# Reshaping a nanobody against a DUF7674 protein

The starting design was a nanobody that rested its three binding loops, CDR1 to CDR3, against helices and a loop of a DUF7674 domain-containing protein from Blastopirellula marina. All structures and binding changes here were predicted by a model, not measured.

Target: MTLSAAEVIERIEATYPQLSSVLHDEIVEGLTHLQIAEFSRLTQQQIDEHDCDGFQRTCRLFIELWDNAVPAVINALNVSFLEHLVFEDETILRRWAYDGMPERMRVAYEEMQLHNRRIHGQENA

Starting nanobody: EVQLVESGGGLVQAGESLRLSCAASGSSYRIGAAGWYRQPPGKQREGVAAIAGKYNTKYAESVKGRFAISKANAKNTVYLQMNSLRPEDTAVYYCKVYAGFKEYWGQGTQVTVSS

In silico complex, binder last:
Amino acid sequence: MTLSAAEVIERIEATYPQLSSVLHDEIVEGLTHLQIAEFSRLTQQQIDEHDCDGFQRTCRLFIELWDNAVPAVINALNVSFLEHLVFEDETILRRWAYDGMPERMRVAYEEMQLHNRRIHGQENA
Amino acid sequence: EVQLVESGGGLVQAGESLRLSCAASGSSYRIGAAGWYRQPPGKQREGVAAIAGKYNTKYAESVKGRFAISKANAKNTVYLQMNSLRPEDTAVYYCKVYAGFKEYWGQGTQVTVSS
């Protein structure tokens, strides 16, 4: 079964009803990258607030979507969700979330971070 | 309690620029999705620009290439840079932001572009 963008958003909304207003806002609706960016922001709040159960639920949902969405939406899940996550800063250590991610997500996250470093290195040259 | 303060409007001549600001105060909540709307005289309110995340932006076709939305992370502020203004850009401009996933609206700022 292959999920359309609308079906992916419906599944996110069903899991996190507090996102309903922003996901269906007229400036955001139908714009998959913007909608998925809001999902990443909720997830970042879970990480920052040490909401382990919420983050586990999010990871399970993410894997389900990632395995079943059309390619354009998989791309949005990679670049507007997974790549956006922050696991370390000067004031908060978020290792528990990084270590708690399914291995598949952690590997993909690291591959994107490595790719980004190469791009920035080329620009610096 | 989150309050939005809009500024930067005014009267300008066609071809000039303005920068609108929308500052969220009263909270340390992160600003999520944000946008600018406008209501021209005698018309319905319409979306102008949106930003979500770090890199995701969208513009109404009528302003693409002339207007730029941005967000200052440390200031909880959303901006709209409006270049090459035209008389048809005359409107009351409203910002809308999601903070803690709640929707907040500014009170509106008038932009008038004379020919």

With each chain numbered sequentially, CDR1 lay near target Glu38 and Arg41, CDR2 covered target Ile27, Leu31 and Leu34, and CDR3 reached target Leu19, Ser21 and Asp25. Substitutions always refer to the nanobody.

## Ile31Val, Ala52Leu, Phe101Met

The first variant put valine in place of Ile31, leucine in place of Ala52 and methionine in place of Phe101. Ile31 had grazed target Arg41, Ala52 had met target Leu34, and Phe101 had nestled against target Leu19, Arg41 and Leu42.

Predicted binding was greatly reduced. No reliable pose emerged to show why.

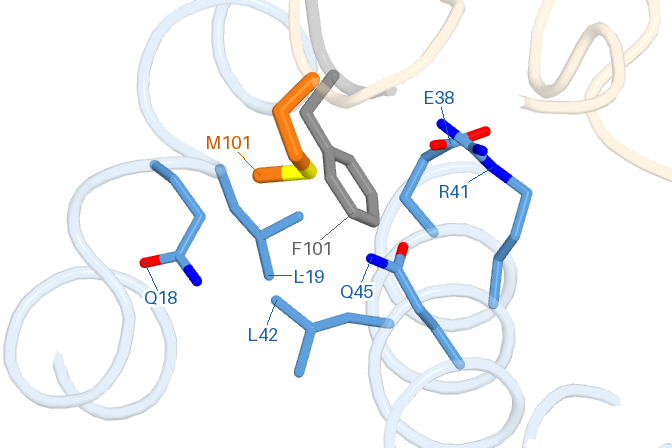
Phe101Met overlaid on the earlier pose near target Leu19, Arg41 and Leu42, with the old side chain gray, the new orange and target residues blue. Here and below, any dashes link polar atoms that lie close in one sampled model; the text follows the consensus of the predictions, so the two can differ.

## Arg30Pro

Next came proline in place of Arg30, which had formed a salt bridge with target Asp48 and a backbone hydrogen bond to target Arg41.

Predicted binding was essentially unchanged, and the starting design stayed. Proline only brushed Arg41, but removing a positive charge near target Arg94 may have offset the lost bonds.

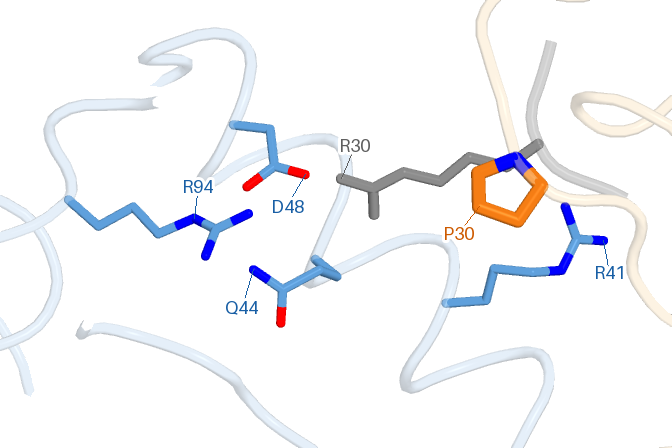
Arg30Pro beside target Arg41, Asp48 and Arg94.

## Asn56Gly, Tyr98Gly, Gly100Leu

Glycine replaced both Asn56 and Tyr98, with leucine in place of Gly100. Asn56 had contacted target Leu34 and Ser80, Tyr98 had hydrogen-bonded to target Ser21 and Asp25, and Gly100 had skimmed target Arg41.

The variant underperformed badly in silico and could not be placed confidently. Stripping away two contacting side chains was a plausible cause.

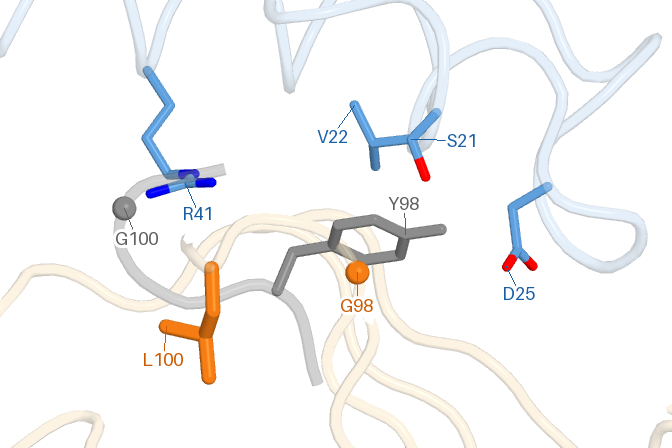
Tyr98Gly and Gly100Leu on the earlier pose, near target Ser21, Asp25 and Arg41.

## Tyr55Phe, Asn56Ala

This variant had phenylalanine in place of Tyr55, which had grazed target His84, and alanine in place of Asn56, a hydrogen-bond partner of target Ser80.

Predicted binding held about level, and neither substitution was kept. Phenylalanine found no steady contact, while alanine leaned on target His33 and Leu34, suggesting the Ser80 bond was dispensable.

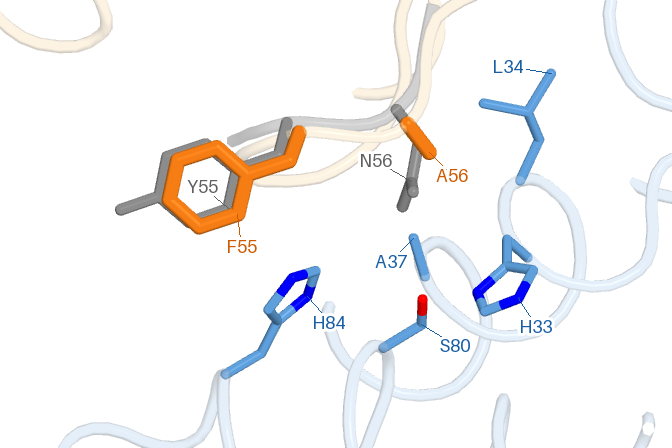
Asn56Ala and Tyr55Phe near target His33, Leu34, Ser80 and His84.

## Arg30Gln, Ala52Glu, Tyr55Val

Glutamine went in place of Arg30, glutamate in place of Ala52 and valine in place of Tyr55. The originals had neighbored target Asp48, Leu34 and His84, respectively.

A predicted loss followed, with no dependable pose. A charge beside hydrophobic Leu34 may have contributed.

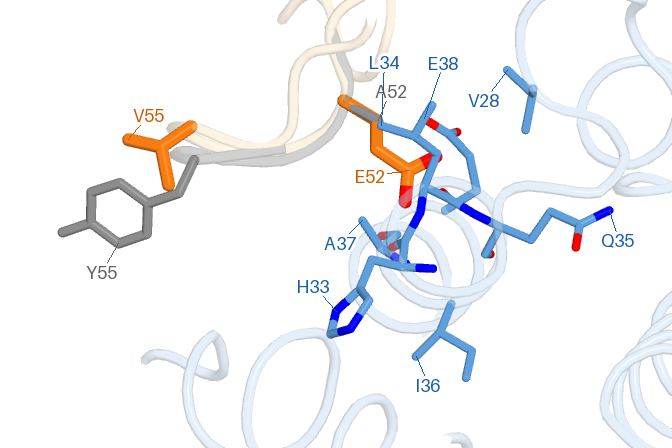
Ala52Glu and Tyr55Val on the earlier pose, near target Val28, Leu34 and Glu38.

## Ala50Gly

Glycine in place of Ala50 removed a CDR2 methyl group that had pressed against target Ile27.

Predicted binding improved greatly, making this the best design so far. Glycine scarcely reached Ile27, but contacts appeared elsewhere: the backbone of nanobody Gly47 hydrogen-bonded to target Glu26, nanobody Lys58 bonded to the backbone of target Glu29, and nanobody Lys54 met target His84. The extra room probably let the surfaces settle together.

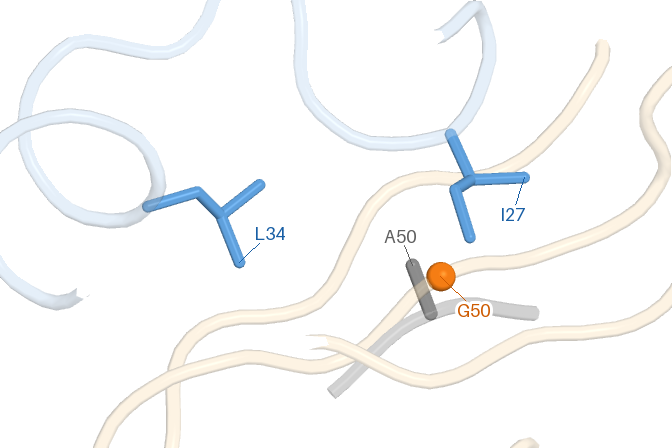
Ala50Gly beside target Ile27 and Leu34.

## Lys54Tyr, Tyr55Gly, Glu103Lys

The Gly50 design received tyrosine in place of Lys54, glycine in place of Tyr55 and lysine in place of Glu103. Lys54 had touched target His84, Tyr55 had lacked a steady partner, and Glu103 had sat near the similarly negative target Asp25.

The variant outperformed in silico, and all three substitutions were carried forward. The pose shifted: Tyr54 lay against target Ala37, Arg41 and His84, while Lys103 brushed target Ser21 and Asp25. Nanobody Tyr37 switched its hydrogen bond from target Asp25 to Glu26, and nanobody Ala33 left target Glu38. Broader packing or relieved repulsion could explain the gain.

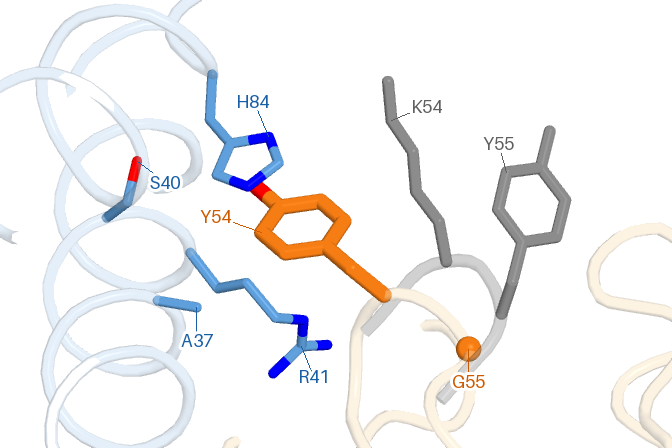
Lys54Tyr and Tyr55Gly near target Ala37, Arg41 and His84, with the old nanobody overlaid on the new pose.

## Arg30Trp, Ala52Ser

Tryptophan in place of Arg30 accompanied serine in place of Ala52. By now Arg30 only grazed target Arg41, while Ala52 still rested on target Leu34.

The predicted loss was large. Tryptophan packed against Arg41, but serine barely reached target Ile27, Val28 and Leu34. Weaker hydrophobic contact may have mattered, though tryptophan's bulk could have too.

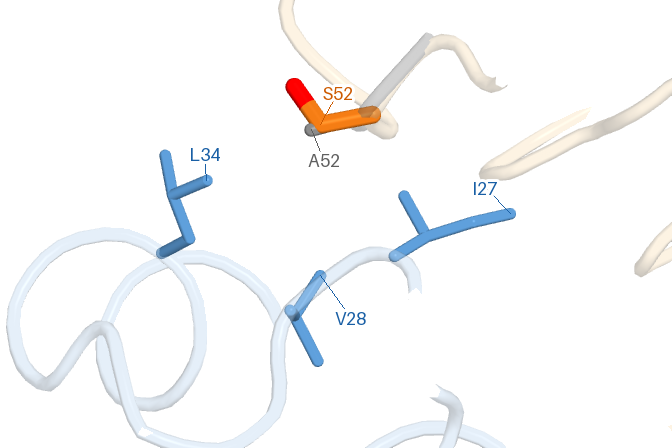
Ala52Ser beside target Ile27, Val28 and Leu34.

## Gly32Trp, Lys58Val

Here tryptophan stood in place of Gly32, which had skimmed target Arg41, and valine in place of Lys58, which had touched target Ile27 and bonded to target Glu26's backbone.

Predicted binding fell sharply, leaving the pose uncertain. Tryptophan may have crowded the interface, and valine's side chain cannot hydrogen-bond.

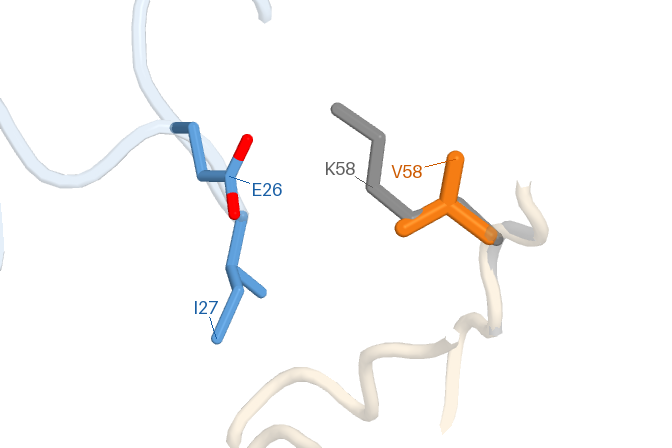
Lys58Val on the earlier pose, near target Glu26 and Ile27.

## Gly32Ala, Tyr54Ser

Alanine in place of Gly32, beside target Arg41, was paired with serine in place of Tyr54, whose ring had covered target Ala37, Arg41 and His84.

This pair underperformed heavily in silico, without a trustworthy pose. Serine was probably too small to fill the ring's space, although alanine could also have interfered.

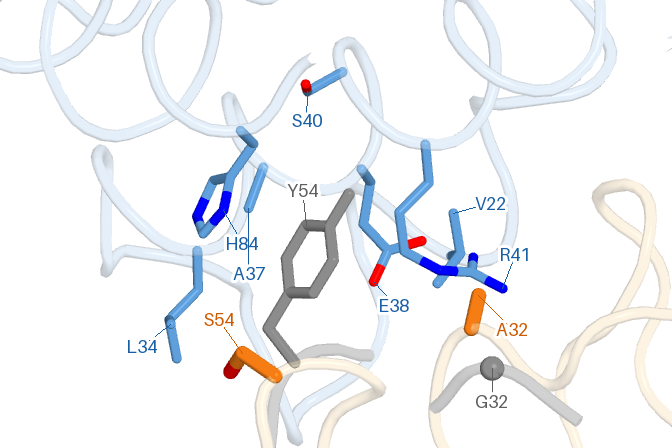
Tyr54Ser and Gly32Ala on the earlier pose, near target Ala37, Arg41 and His84.

## Tyr98Trp

The sole substitution was tryptophan in place of Tyr98. This CDR3 tyrosine had lain across target Ser21, Val22 and Asp25, hydrogen-bonding to Asp25 and to Ser21's side chain and backbone.

Predicted binding was strongly reduced. Tryptophan kept the packing partners and the bond to Ser21's side chain, but lost those to its backbone and to Asp25. Tyrosine's hydroxyl and exact fit therefore seemed important.

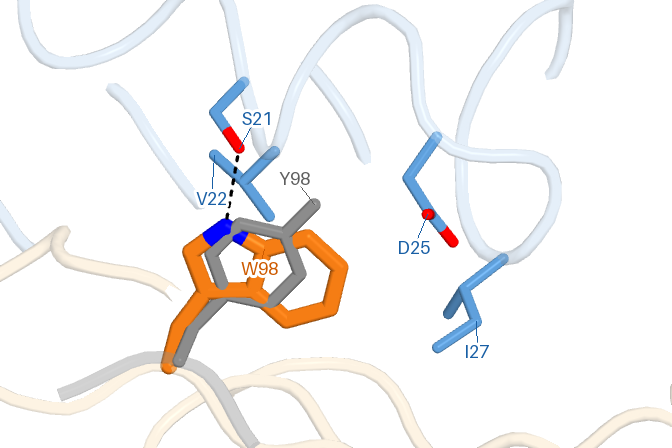
Tyr98Trp beside target Ser21, Val22 and Asp25.

## Gly50Asp, Gly53Glu, Tyr98Asn

This variant carried aspartate in place of Gly50, glutamate in place of Gly53 and asparagine in place of Tyr98. Gly50 had brushed target Ile27, Gly53 had grazed target Glu38 and Arg41, and Tyr98 had engaged target Ser21 and Asp25.

A large predicted loss resulted, with no clear pose. Beyond the missing tyrosine, the acids may have been poorly accommodated in tight spaces.

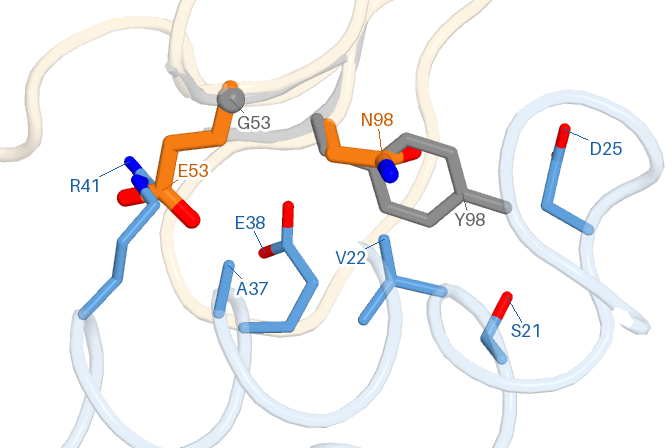
Tyr98Asn and Gly53Glu on the earlier pose, near target Ser21, Asp25, Glu38 and Arg41.

## Lys96Asn, Tyr98Val

Asparagine in place of Lys96 and valine in place of Tyr98 changed the residues that had held target Asp25 by salt bridge and hydrogen bond, respectively.

Predicted binding dropped steeply, and placement was unreliable. Presumably neither shorter side chain could maintain that hold.

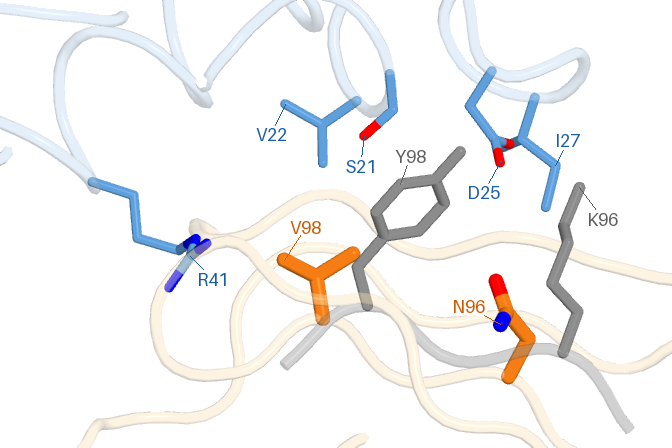
Tyr98Val and Lys96Asn near target Ser21, Val22 and Asp25.

## Lys58Arg, Gly100Asn

Arginine went in place of Lys58, which had contacted target Glu26 and Ile27, and asparagine in place of Gly100, which by now had no steady partner.

A predicted gain made this the best design so far. Arginine kept the hydrogen bond to Glu26's backbone and rested on target Leu31, while asparagine hydrogen-bonded to target Gln45. Either residue's added reach could have helped.

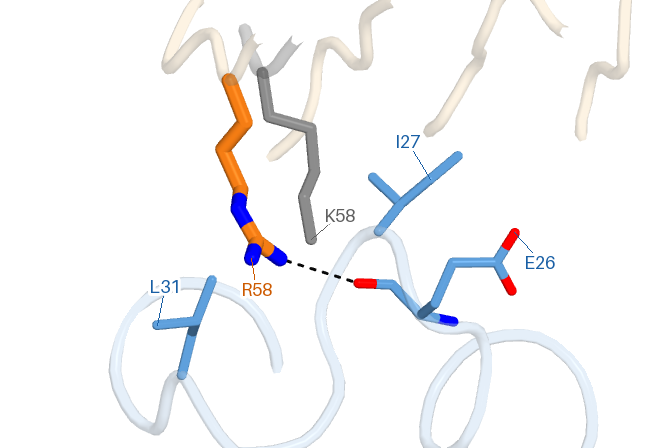
Lys58Arg beside target Glu26, Ile27 and Leu31.

## Tyr29Asp, Gly32Asp, Lys103Thr

Aspartate replaced both Tyr29 and Gly32, with threonine in place of Lys103. Tyr29 had leaned on target Gln45 and hydrogen-bonded to target Glu49. Gly32 had grazed target Arg41, and Lys103 target Ser21 and Asp25.

The variant underperformed severely in silico and had no convincing pose. Trading a ring for a negative charge near Glu49 may have contributed.

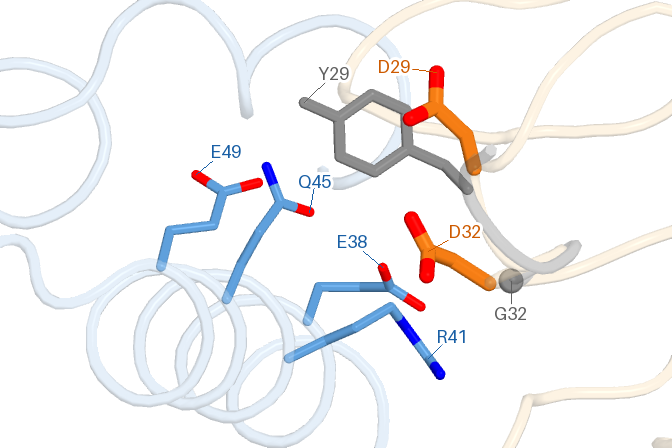
Gly32Asp and Tyr29Asp on the earlier pose, near target Glu38, Arg41, Gln45 and Glu49.

## Tyr98Thr, Phe101Tyr

Threonine in place of Tyr98, the partner of target Ser21 and Asp25, came with tyrosine in place of Phe101, which had sat against target Leu19, Arg41 and Leu42.

Predicted binding was greatly reduced, with the pose unresolved. Losing Tyr98 might have sufficed, though a hydroxyl among leucines could also have been costly.

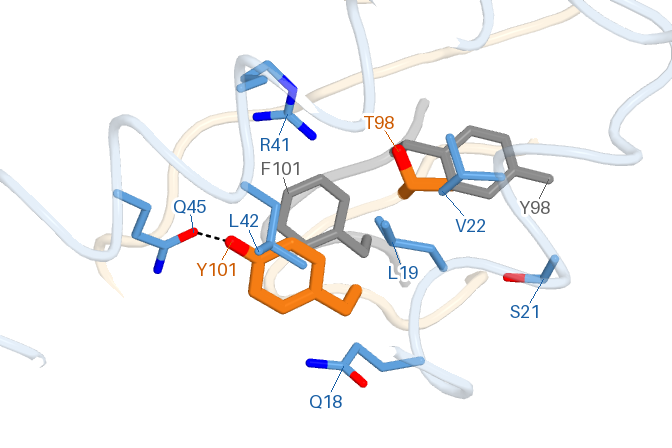
Phe101Tyr and Tyr98Thr on the earlier pose, near target Leu19, Ser21, Arg41 and Leu42.

## The final design and what the target wants

The best design overall combined Gly50, Tyr54, Gly55, Arg58, Asn100 and Lys103, and far outperformed the start in silico, with a confidently modelled interface.

Final nanobody: EVQLVESGGGLVQAGESLRLSCAASGSSYRIGAAGWYRQPPGKQREGVAGIAGYGNTRYAESVKGRFAISKANAKNTVYLQMNSLRPEDTAVYYCKVYANFKKYWGQGTQVTVSS

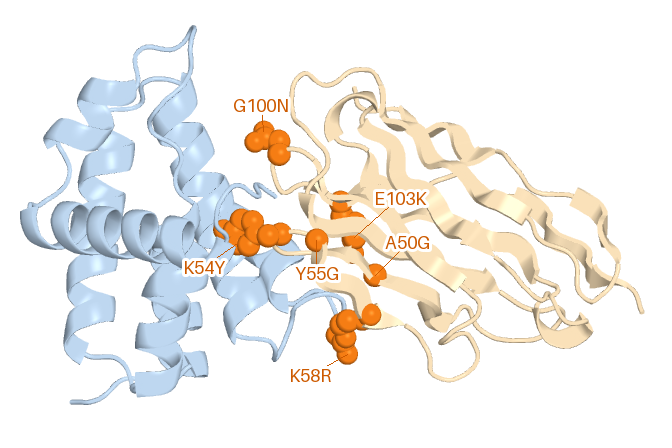
The final complex, with the target pale blue, the nanobody pale orange and side chains that differ from the start as orange spheres.

The predictions favor a CDR3 with tyrosine at 98 bonding to target Ser21 and Asp25, lysine at 96 pairing with target Asp25 and Glu26, and phenylalanine at 101 against target Leu19 and Leu42. In CDR2, they favor glycine at 50, leaving room for target Ile27.

Supporting contacts, tested only in combinations, come from tyrosines at 29 and 54 on the target's helices, a long basic side chain at 58 reaching target Glu26, and asparagine at 100 bonding to target Gln45.

The predictions argue most clearly against replacing nanobody Tyr98, even with tryptophan. More tentatively, they discourage enlarging nanobody Gly32 or Ala52, or placing negative charges near the target's acidic residues.